The site on this bacterial GNAT family N-acetyltransferase posed a problem of mixed chemistry: aromatic and aliphatic side chains lay among charged groups and exposed backbone, so a binder had to cover greasy surface while finding partners for polar atoms. All structures and binding outcomes here were computed from models of the complex, and none was measured.

The target sequence was: MILNGGINVVKRSIEMCLFEEEDIKTVQEWFNDHEIQNRLEGMLPLMEWFNNIKENTQYFVWLTLECNQPVGIVMVEIEDDCTGSIALAVKPSLRNKGYGRLIIEKTMLLPDMQSIKRWYAGIEEDNVACLKCFESVGFALQHTQPDKHGFYLLIR

The starting minibinder, of 79 residues, was: MLTNEEAIKLLKEKYGFTDEDFEELKKATKLDIHILKQYFEKKYGVYSLKHGIVDDGNEIYVKVELEFSDGDKVTIELR

This is the structural model for those sequences.
């Protein structure tokens, strides 16, 4: 395909789809993975979680896809002071392939997320991949040491 | 509708909240809350945590609204 005088540049992209009930089965499969269980067990049971989040107008969830294949899930809670807390998971088989960075970048560009003036992520100290991922998109550690519960706070 | 005492009892008995958890919520700054959201989600299944200081002219207290993945929605006041 040719653009701009004969050269086409195809850029890797993902689609951000509002999370629907039918997506629960897909994400439930990811909870067979130990890392997902360790980080996100508090979201279980997913059906009850979904029924509650759809009633919360300040809590947003997207399933992320590449070429119609699920690659991750992202959750954002918006506060009344225009701050947003973001958390995500990448499909376990697709770890370490750049999807985390792509998901965070796309989320921050969504029209519905433009009211957010400051982004926050709380990340466990042993989750080195996640820490590096958030830093790569411009989040910065607020403190050099984790808190008493073993979490770092990252801010953008 | 739960009273404040009943809500605290529910958090302790059903979810295992400790006195330290309540002290952390009471003392939390706005920055602390963003960490506490992740910690409480992992430990107790809290997907939404709202935290604010209320000053009604007579007293100052902390209001916390918790929504759990299993469906409970609980409001407490800490003084």
């Amino acid at each position: 395909m040719i653009l701009n005088g004969g050269i086409n540049v195809v850029k890797r992209s993902i689609e951000m789809c509002l999370f629907e009930e039918e997506d629960i089965k897909t994400v439930q499969e990811w909870f067979n993975d130990h890392e997902i269980q360790n980080r996100l067990e508090g979201m279980l049971p997913l059906m009850e979680w979904f029924n509650n989040i759809k009633e919360n107008t300040q809590y947003f969830v997207w399933l992320t896809l590449e070429c119609n294949q699920p690659v991750g899930i992202v959750m954002v809670e918006i506060e009344d002071d225009c701050t947003g807390s973001i958390a995500l998971a990448v499909k376990p088989s697709l770890r370490n392939k750049g999807y985390g960075r792509l998901i965070i970048e796309k989320t921050m560009l969504l029209p519905d997320m433009q009211s957010i003036k400051r982004w926050y992520a709380g990340i466990e100290e042993d989750n080195v991949a996640c820490l590096k991922c958030f830093e790569s998109v411009g989040f910065a550690l607020q403190h050099t040491q984790p808190d008493k519960h073993g979490f770092y706070l990252l801010i953008r | 509708m739960l009273t404040n005492e009943e809500a605290i009892k529910l958090l302790k008995e059903k979810y295992g909240f400790t006195d330290e958890d309540f002290e952390e919520l009471k003392k939390a700054t706005k920055l602390d809350i963003h960490i506490l959201k992740q910690y409480f989600e992992k430990k107790y299944g809290v997907y939404s945590l709202k935290h604010g200081i209320v000053d009604d002219g007579n007293e100052i207290y902390v209001k916390v609204e918790l929504e759990f993945s299993d469906g409970d929605k609980v409001t407490i006041e800490l003084r």

Each trial made substitutions in the best binder so far, the baseline, and was compared with it.

Trial 1, H34Y/Y47V, gave a much poorer predicted binder. Binder His34 had hydrogen-bonded to target Ser85 and rested on Tyr120, while binder Tyr47 had lain against target Trp49, Asn52, Ile53 and Tyr59 and bonded to the Asn52 backbone. The variant could not be placed reliably. Valine lacks tyrosine's reach and hydroxyl, a plausible cost, though either substitution could have been responsible.

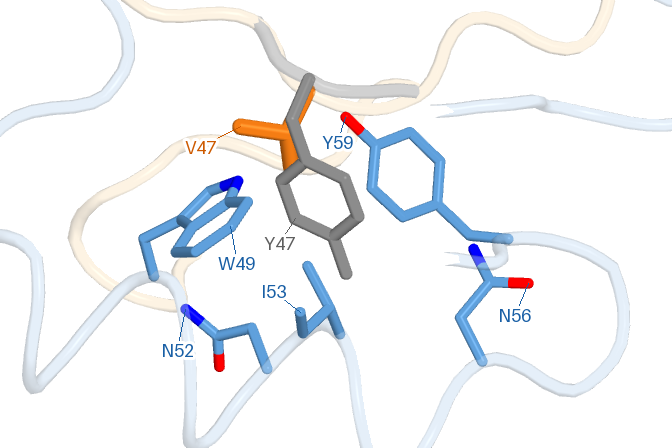
Y47V laid onto the baseline pose near target Trp49, Asn52 and Tyr59, with the old side chain gray, the new one orange and target residues blue. Dashes in these pictures mark polar contacts in a single prediction; the text counts only contacts that most of the models share.

In trial 2, E20D/S48E also made a far poorer predicted binder. Binder Glu20 had formed a salt bridge with target Lys148, and binder Ser48 a hydrogen bond with target Glu77. No dependable pose emerged, but the shorter aspartate may have strained to reach the lysine, and glutamate would have brought bulk and like charge toward Glu77.

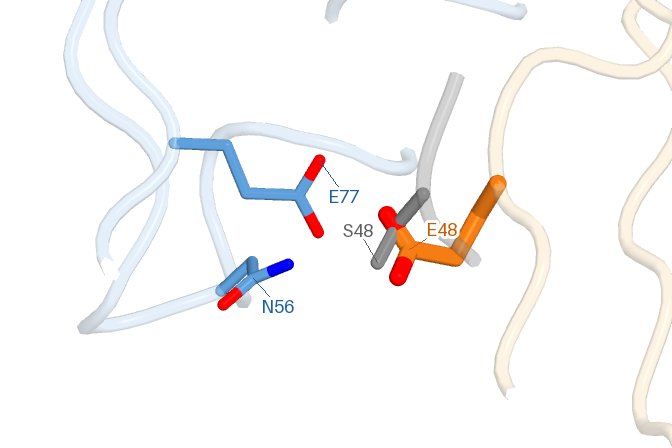
S48E beside target Asn56 and Glu77.

Trial 3 introduced Q38E/E41F, and the result was a much better predicted binder. Both positions lay on the binder's third helix. Glu38 packed against target Gly122 and Phe151 as glutamine had. Binder Glu41 had only grazed target Gly42 and Met43, whereas Phe41 settled onto both and onto Leu40. Covering this nonpolar patch with a ring seemed the likely gain, although neither substitution was tested alone. Both entered the baseline.

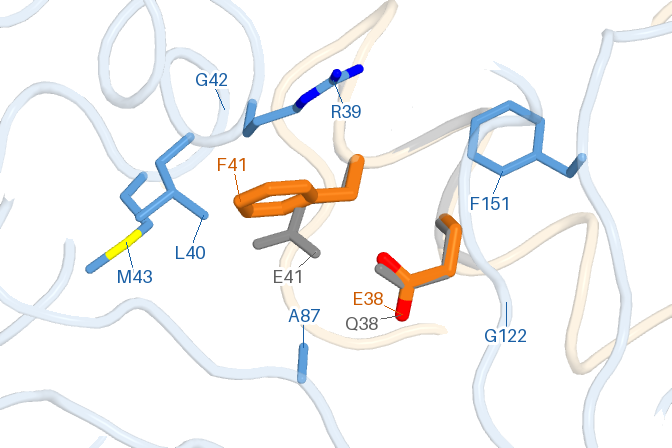
Q38E/E41F with target Leu40, Gly42, Met43, Gly122 and Phe151.

With H34F/S48R, trial 4 produced a far poorer predicted binder, for which no trustworthy pose was found. Phenylalanine could not supply the histidine's hydrogen bond to target Ser85. Binder Ser48 had been bonding to target Asn56 and Glu77, and arginine, despite complementing the acid, may have been too large there.

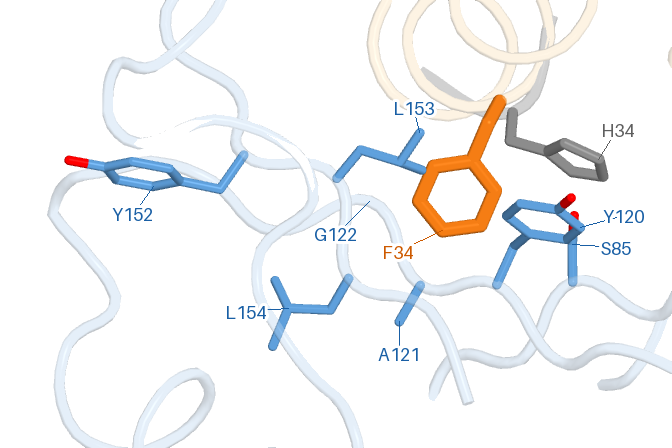
H34F laid onto the baseline pose near target Ser85 and Tyr120.

Trial 5, E38T/E67K, yielded a better predicted binder. Binder Thr38 kept the packing on target Gly122 and Phe151 and added a hydrogen bond to the Gly122 backbone, a natural partner for a hydroxyl. Binder Lys67 only brushed target Asn56, to which glutamate had bonded; Asn56 also lost its bond to binder Ser48 and gained one to binder Tyr47. Either set of changes could have helped, and both substitutions were carried forward.

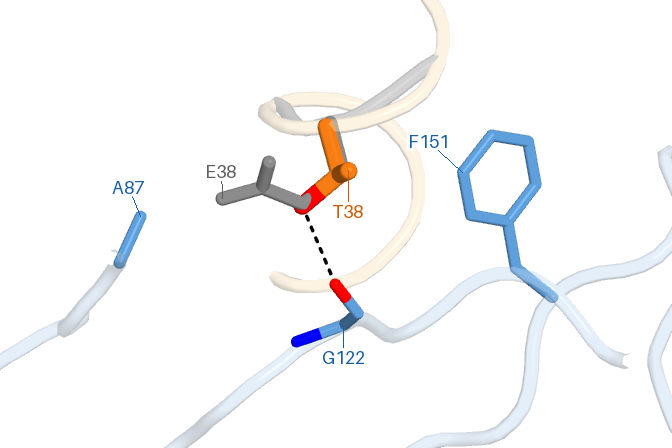
E38T beside target Ala87, Gly122 and Phe151.

T38Q/S48H, in trial 6, was a much poorer predicted binder. Binder Gln38 retained the packing but lost the bond to target Gly122. Binder His48 still bonded to target Glu77, yet its neighbour Tyr47 lost contact with target Tyr59 and its bond to Asn56. The bulkier residue at 48 may have disturbed the tyrosine.

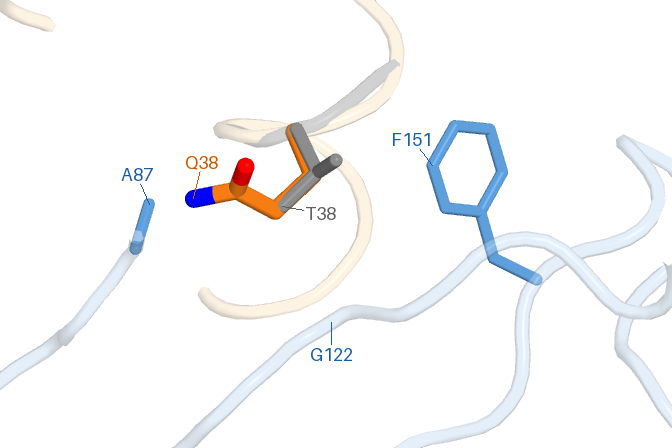
T38Q against target Gly122 and Phe151.

Trial 7 combined K30V/S69I and gave a far poorer predicted binder. Binder Lys30 had scarcely reached target Asp81, but binder Ser69 had nestled against target Met43 and Trp49, bonding to the Gly42 backbone and, main chain to main chain, with Trp49. The variant's placement was uncertain; a branched hydrocarbon in that close, hydrogen-bonded spot was the likelier culprit.

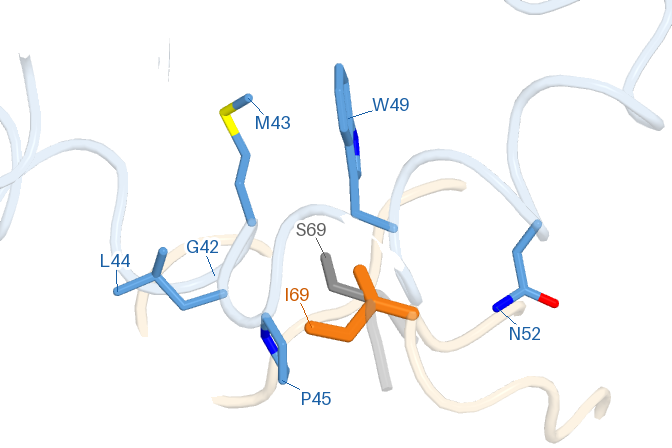
S69I among target Gly42, Met43 and Trp49.

In trial 8, Y39E/S48D led to a much poorer predicted binder, again without a convincing pose. Binder Tyr39 had packed against the rings of target His149 and Phe151, which glutamate would cover poorly. Aspartate at 48 replaced a hydrogen-bond partner of target Glu77 with a potentially repulsive charge.

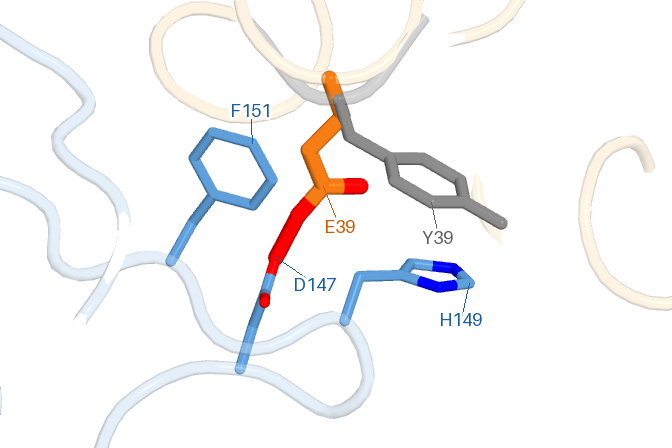
Y39E near target Asp147, His149 and Phe151.

Trial 9, K30D/D70E, left predicted binding about the same. Binder Asp30 gave up a glancing contact with target Asp81, and binder Glu70 skimmed target Pro45, Glu48 and Asn52 just as aspartate had. Both positions appeared peripheral, and the baseline was retained.

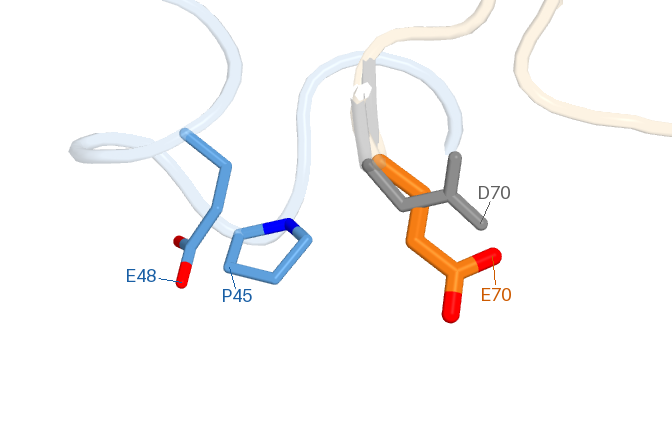
D70E near target Pro45 and Glu48.

E24H/K37S made the design in trial 10 a far poorer predicted binder. Binder His24 still lay against target Lys148 and His149, but without glutamate's salt bridge to the first or hydrogen bond to the second. Binder Lys37 had paired with target Glu77 and Glu79 and touched Ser85; serine made no lasting contact. Losing charge pairs in both places probably accounted for the decline.

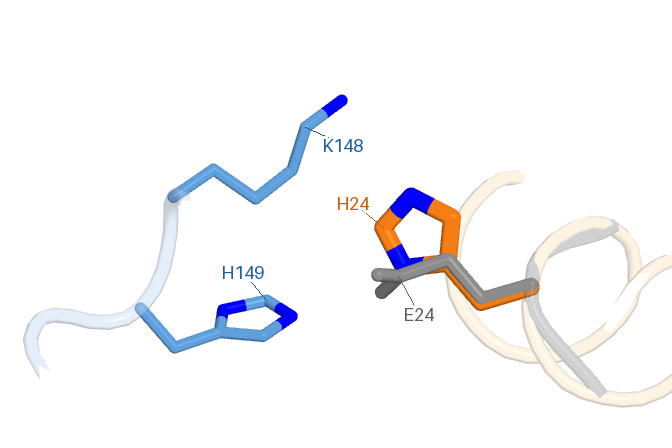
E24H beside target Lys148 and His149.

Trial 11, I35R/S69R, returned a much poorer predicted binder. Binder Arg35 kept isoleucine's contacts with target Asp147, Phe151 and Leu153, adding His143, Tyr152 and a bond to the Phe151 backbone. Binder Arg69 reached target Leu44 but lost the main-chain bond with Trp49, while binder Tyr47 lost its packing on that tryptophan and its bond to target Asn56. Disruption around Trp49 may have outweighed the added contacts.

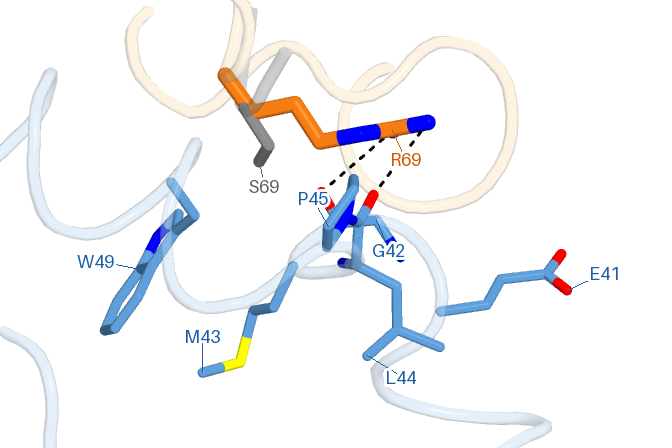
S69R among target Gly42, Met43, Leu44 and Trp49.

In trial 12, I35R/K50H was a comparable predicted binder and was not adopted. Binder Arg35 again bonded to the backbone of target Phe151. Binder His50 replaced lysine's salt bridges to target Glu77 and Glu79 with hydrogen bonds, and lost the bond to the Ile78 backbone. Barring offsetting effects, both substitutions were tolerated, which pointed toward S69R as the liability in the previous trial.

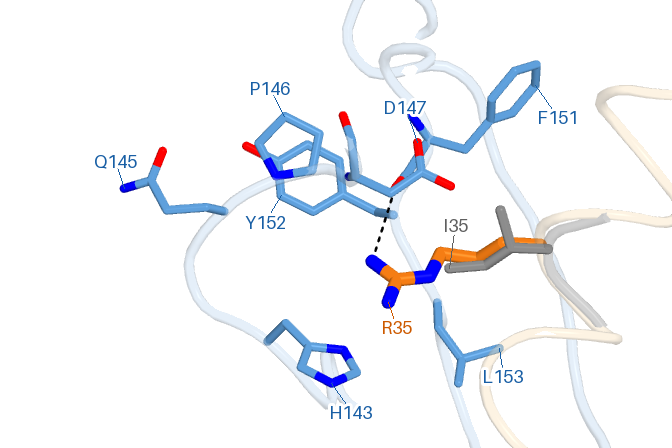
I35R with target Asp147, Phe151, Tyr152 and Leu153.

Trial 13 brought L31F/K42Y and a far poorer predicted binder, whose position on the target was unresolved. Binder Leu31 had packed against target Tyr120 and Leu153, where phenylalanine may have fitted badly. Binder Lys42, though close to the like charge of target Arg39, had bonded to target Asn38 and made a salt bridge with Glu124 that tyrosine could not reproduce.

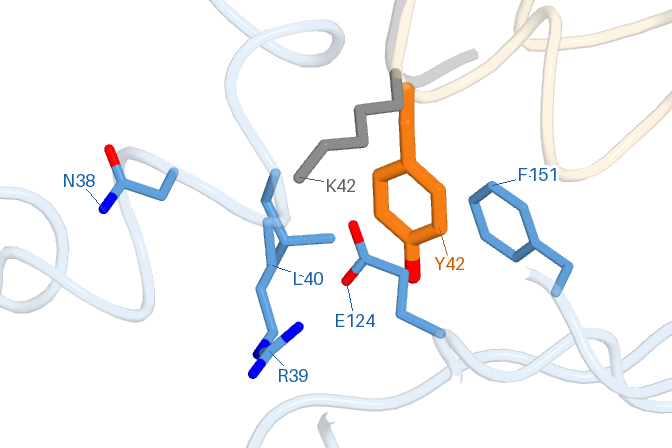
K42Y near target Asn38, Arg39 and Glu124.

With I35R/T38M in trial 14, predicted binding was essentially unchanged, and the baseline stood. Binder Arg35 made its broader contacts again. Binder Met38 lost the hydrogen bond to target Gly122 but packed against Ala87 as well as Gly122 and Phe151. Threonine's bond therefore seemed dispensable, at least when other contacts were added.

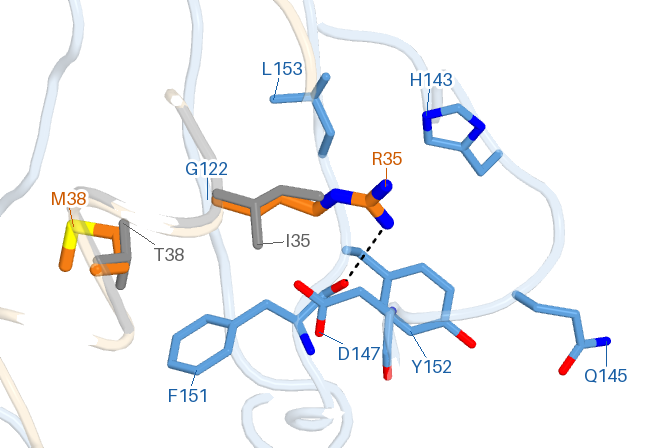
I35R/T38M with target Gly122, His143, Asp147 and Phe151.

Trial 15, Y39V/G45L, gave a much poorer predicted binder. Binder Val39 still touched target His149 and Phe151, and binder Leu45 packed against target Glu41 and Gly42, where glycine had made little contact. These contacts did not readily explain so large a drop. Valine's smaller surface or strain in the glycine's loop may have contributed, as may lost hydrogen bonds to target Asn56 and the Asn38 backbone.

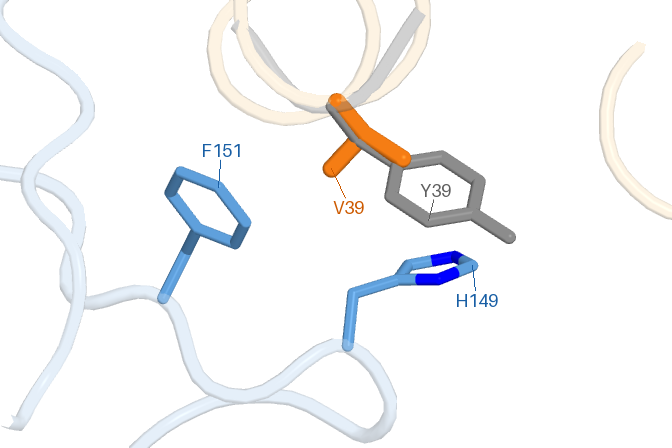
Y39V against target His149 and Phe151.

In trial 16, G45I/L49E was a far poorer predicted binder and could not be positioned with confidence. Binder Gly45 had lightly touched target Gly42, and binder Leu49 had sat at the fringe of target Glu77 and Glu79. Isoleucine may have restricted a loop that needed glycine's flexibility, while glutamate would have approached an already acidic patch.

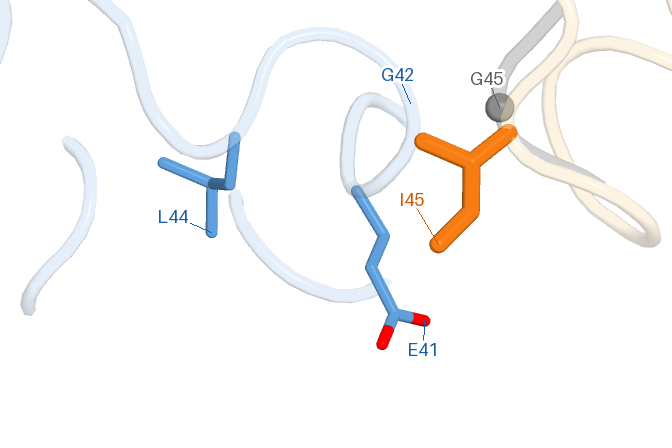
G45I near target Glu41, Gly42 and Leu44.

The best design overall was that of trial 5, carrying Q38T/E41F/E67K relative to the start, and it was a much better predicted binder than the starting design.

Its sequence was: MLTNEEAIKLLKEKYGFTDEDFEELKKATKLDIHILKTYFFKKYGVYSLKHGIVDDGNEIYVKVELKFSDGDKVTIELR

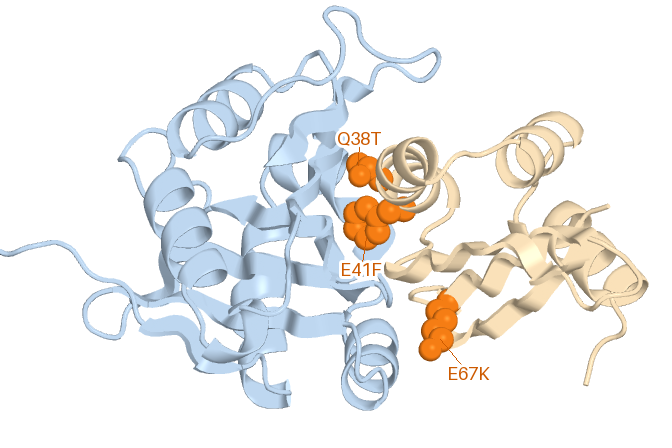
The whole final complex, with the target pale blue, the binder pale orange and side chains that differ from the start as orange spheres.

The predictions favored a binder whose third helix laid nonpolar surface on the target: Phe41 on target Leu40 and Met43, Tyr39 on target His149 and Phe151, and Leu31 and Ile35 around target Leu153. On that helix, Thr38 and His34 supplied hydrogen bonds to target Gly122 and Ser85, respectively. Complementary charges accompanied this packing, with binder Glu24 facing target Lys148, binder Lys37 and Lys50 facing target Glu77 and Glu79, and binder Lys42 facing target Glu124. On the binder's strand and loop, the favored arrangement was an aromatic Tyr47 and a small Ser69 against target Trp49, with another serine at 48 bonding to target Glu77.

Binder positions 30, 35, 38, 50 and 70 showed some latitude. Because substitutions came in pairs, individual preferences remained inferences, but the predictions argued against enlarging or charging Ser48 and Ser69, removing the rings at 39 and 47, replacing His34 with a larger aromatic, putting bulk at Gly45, or giving up the charges at 24, 37 and 42.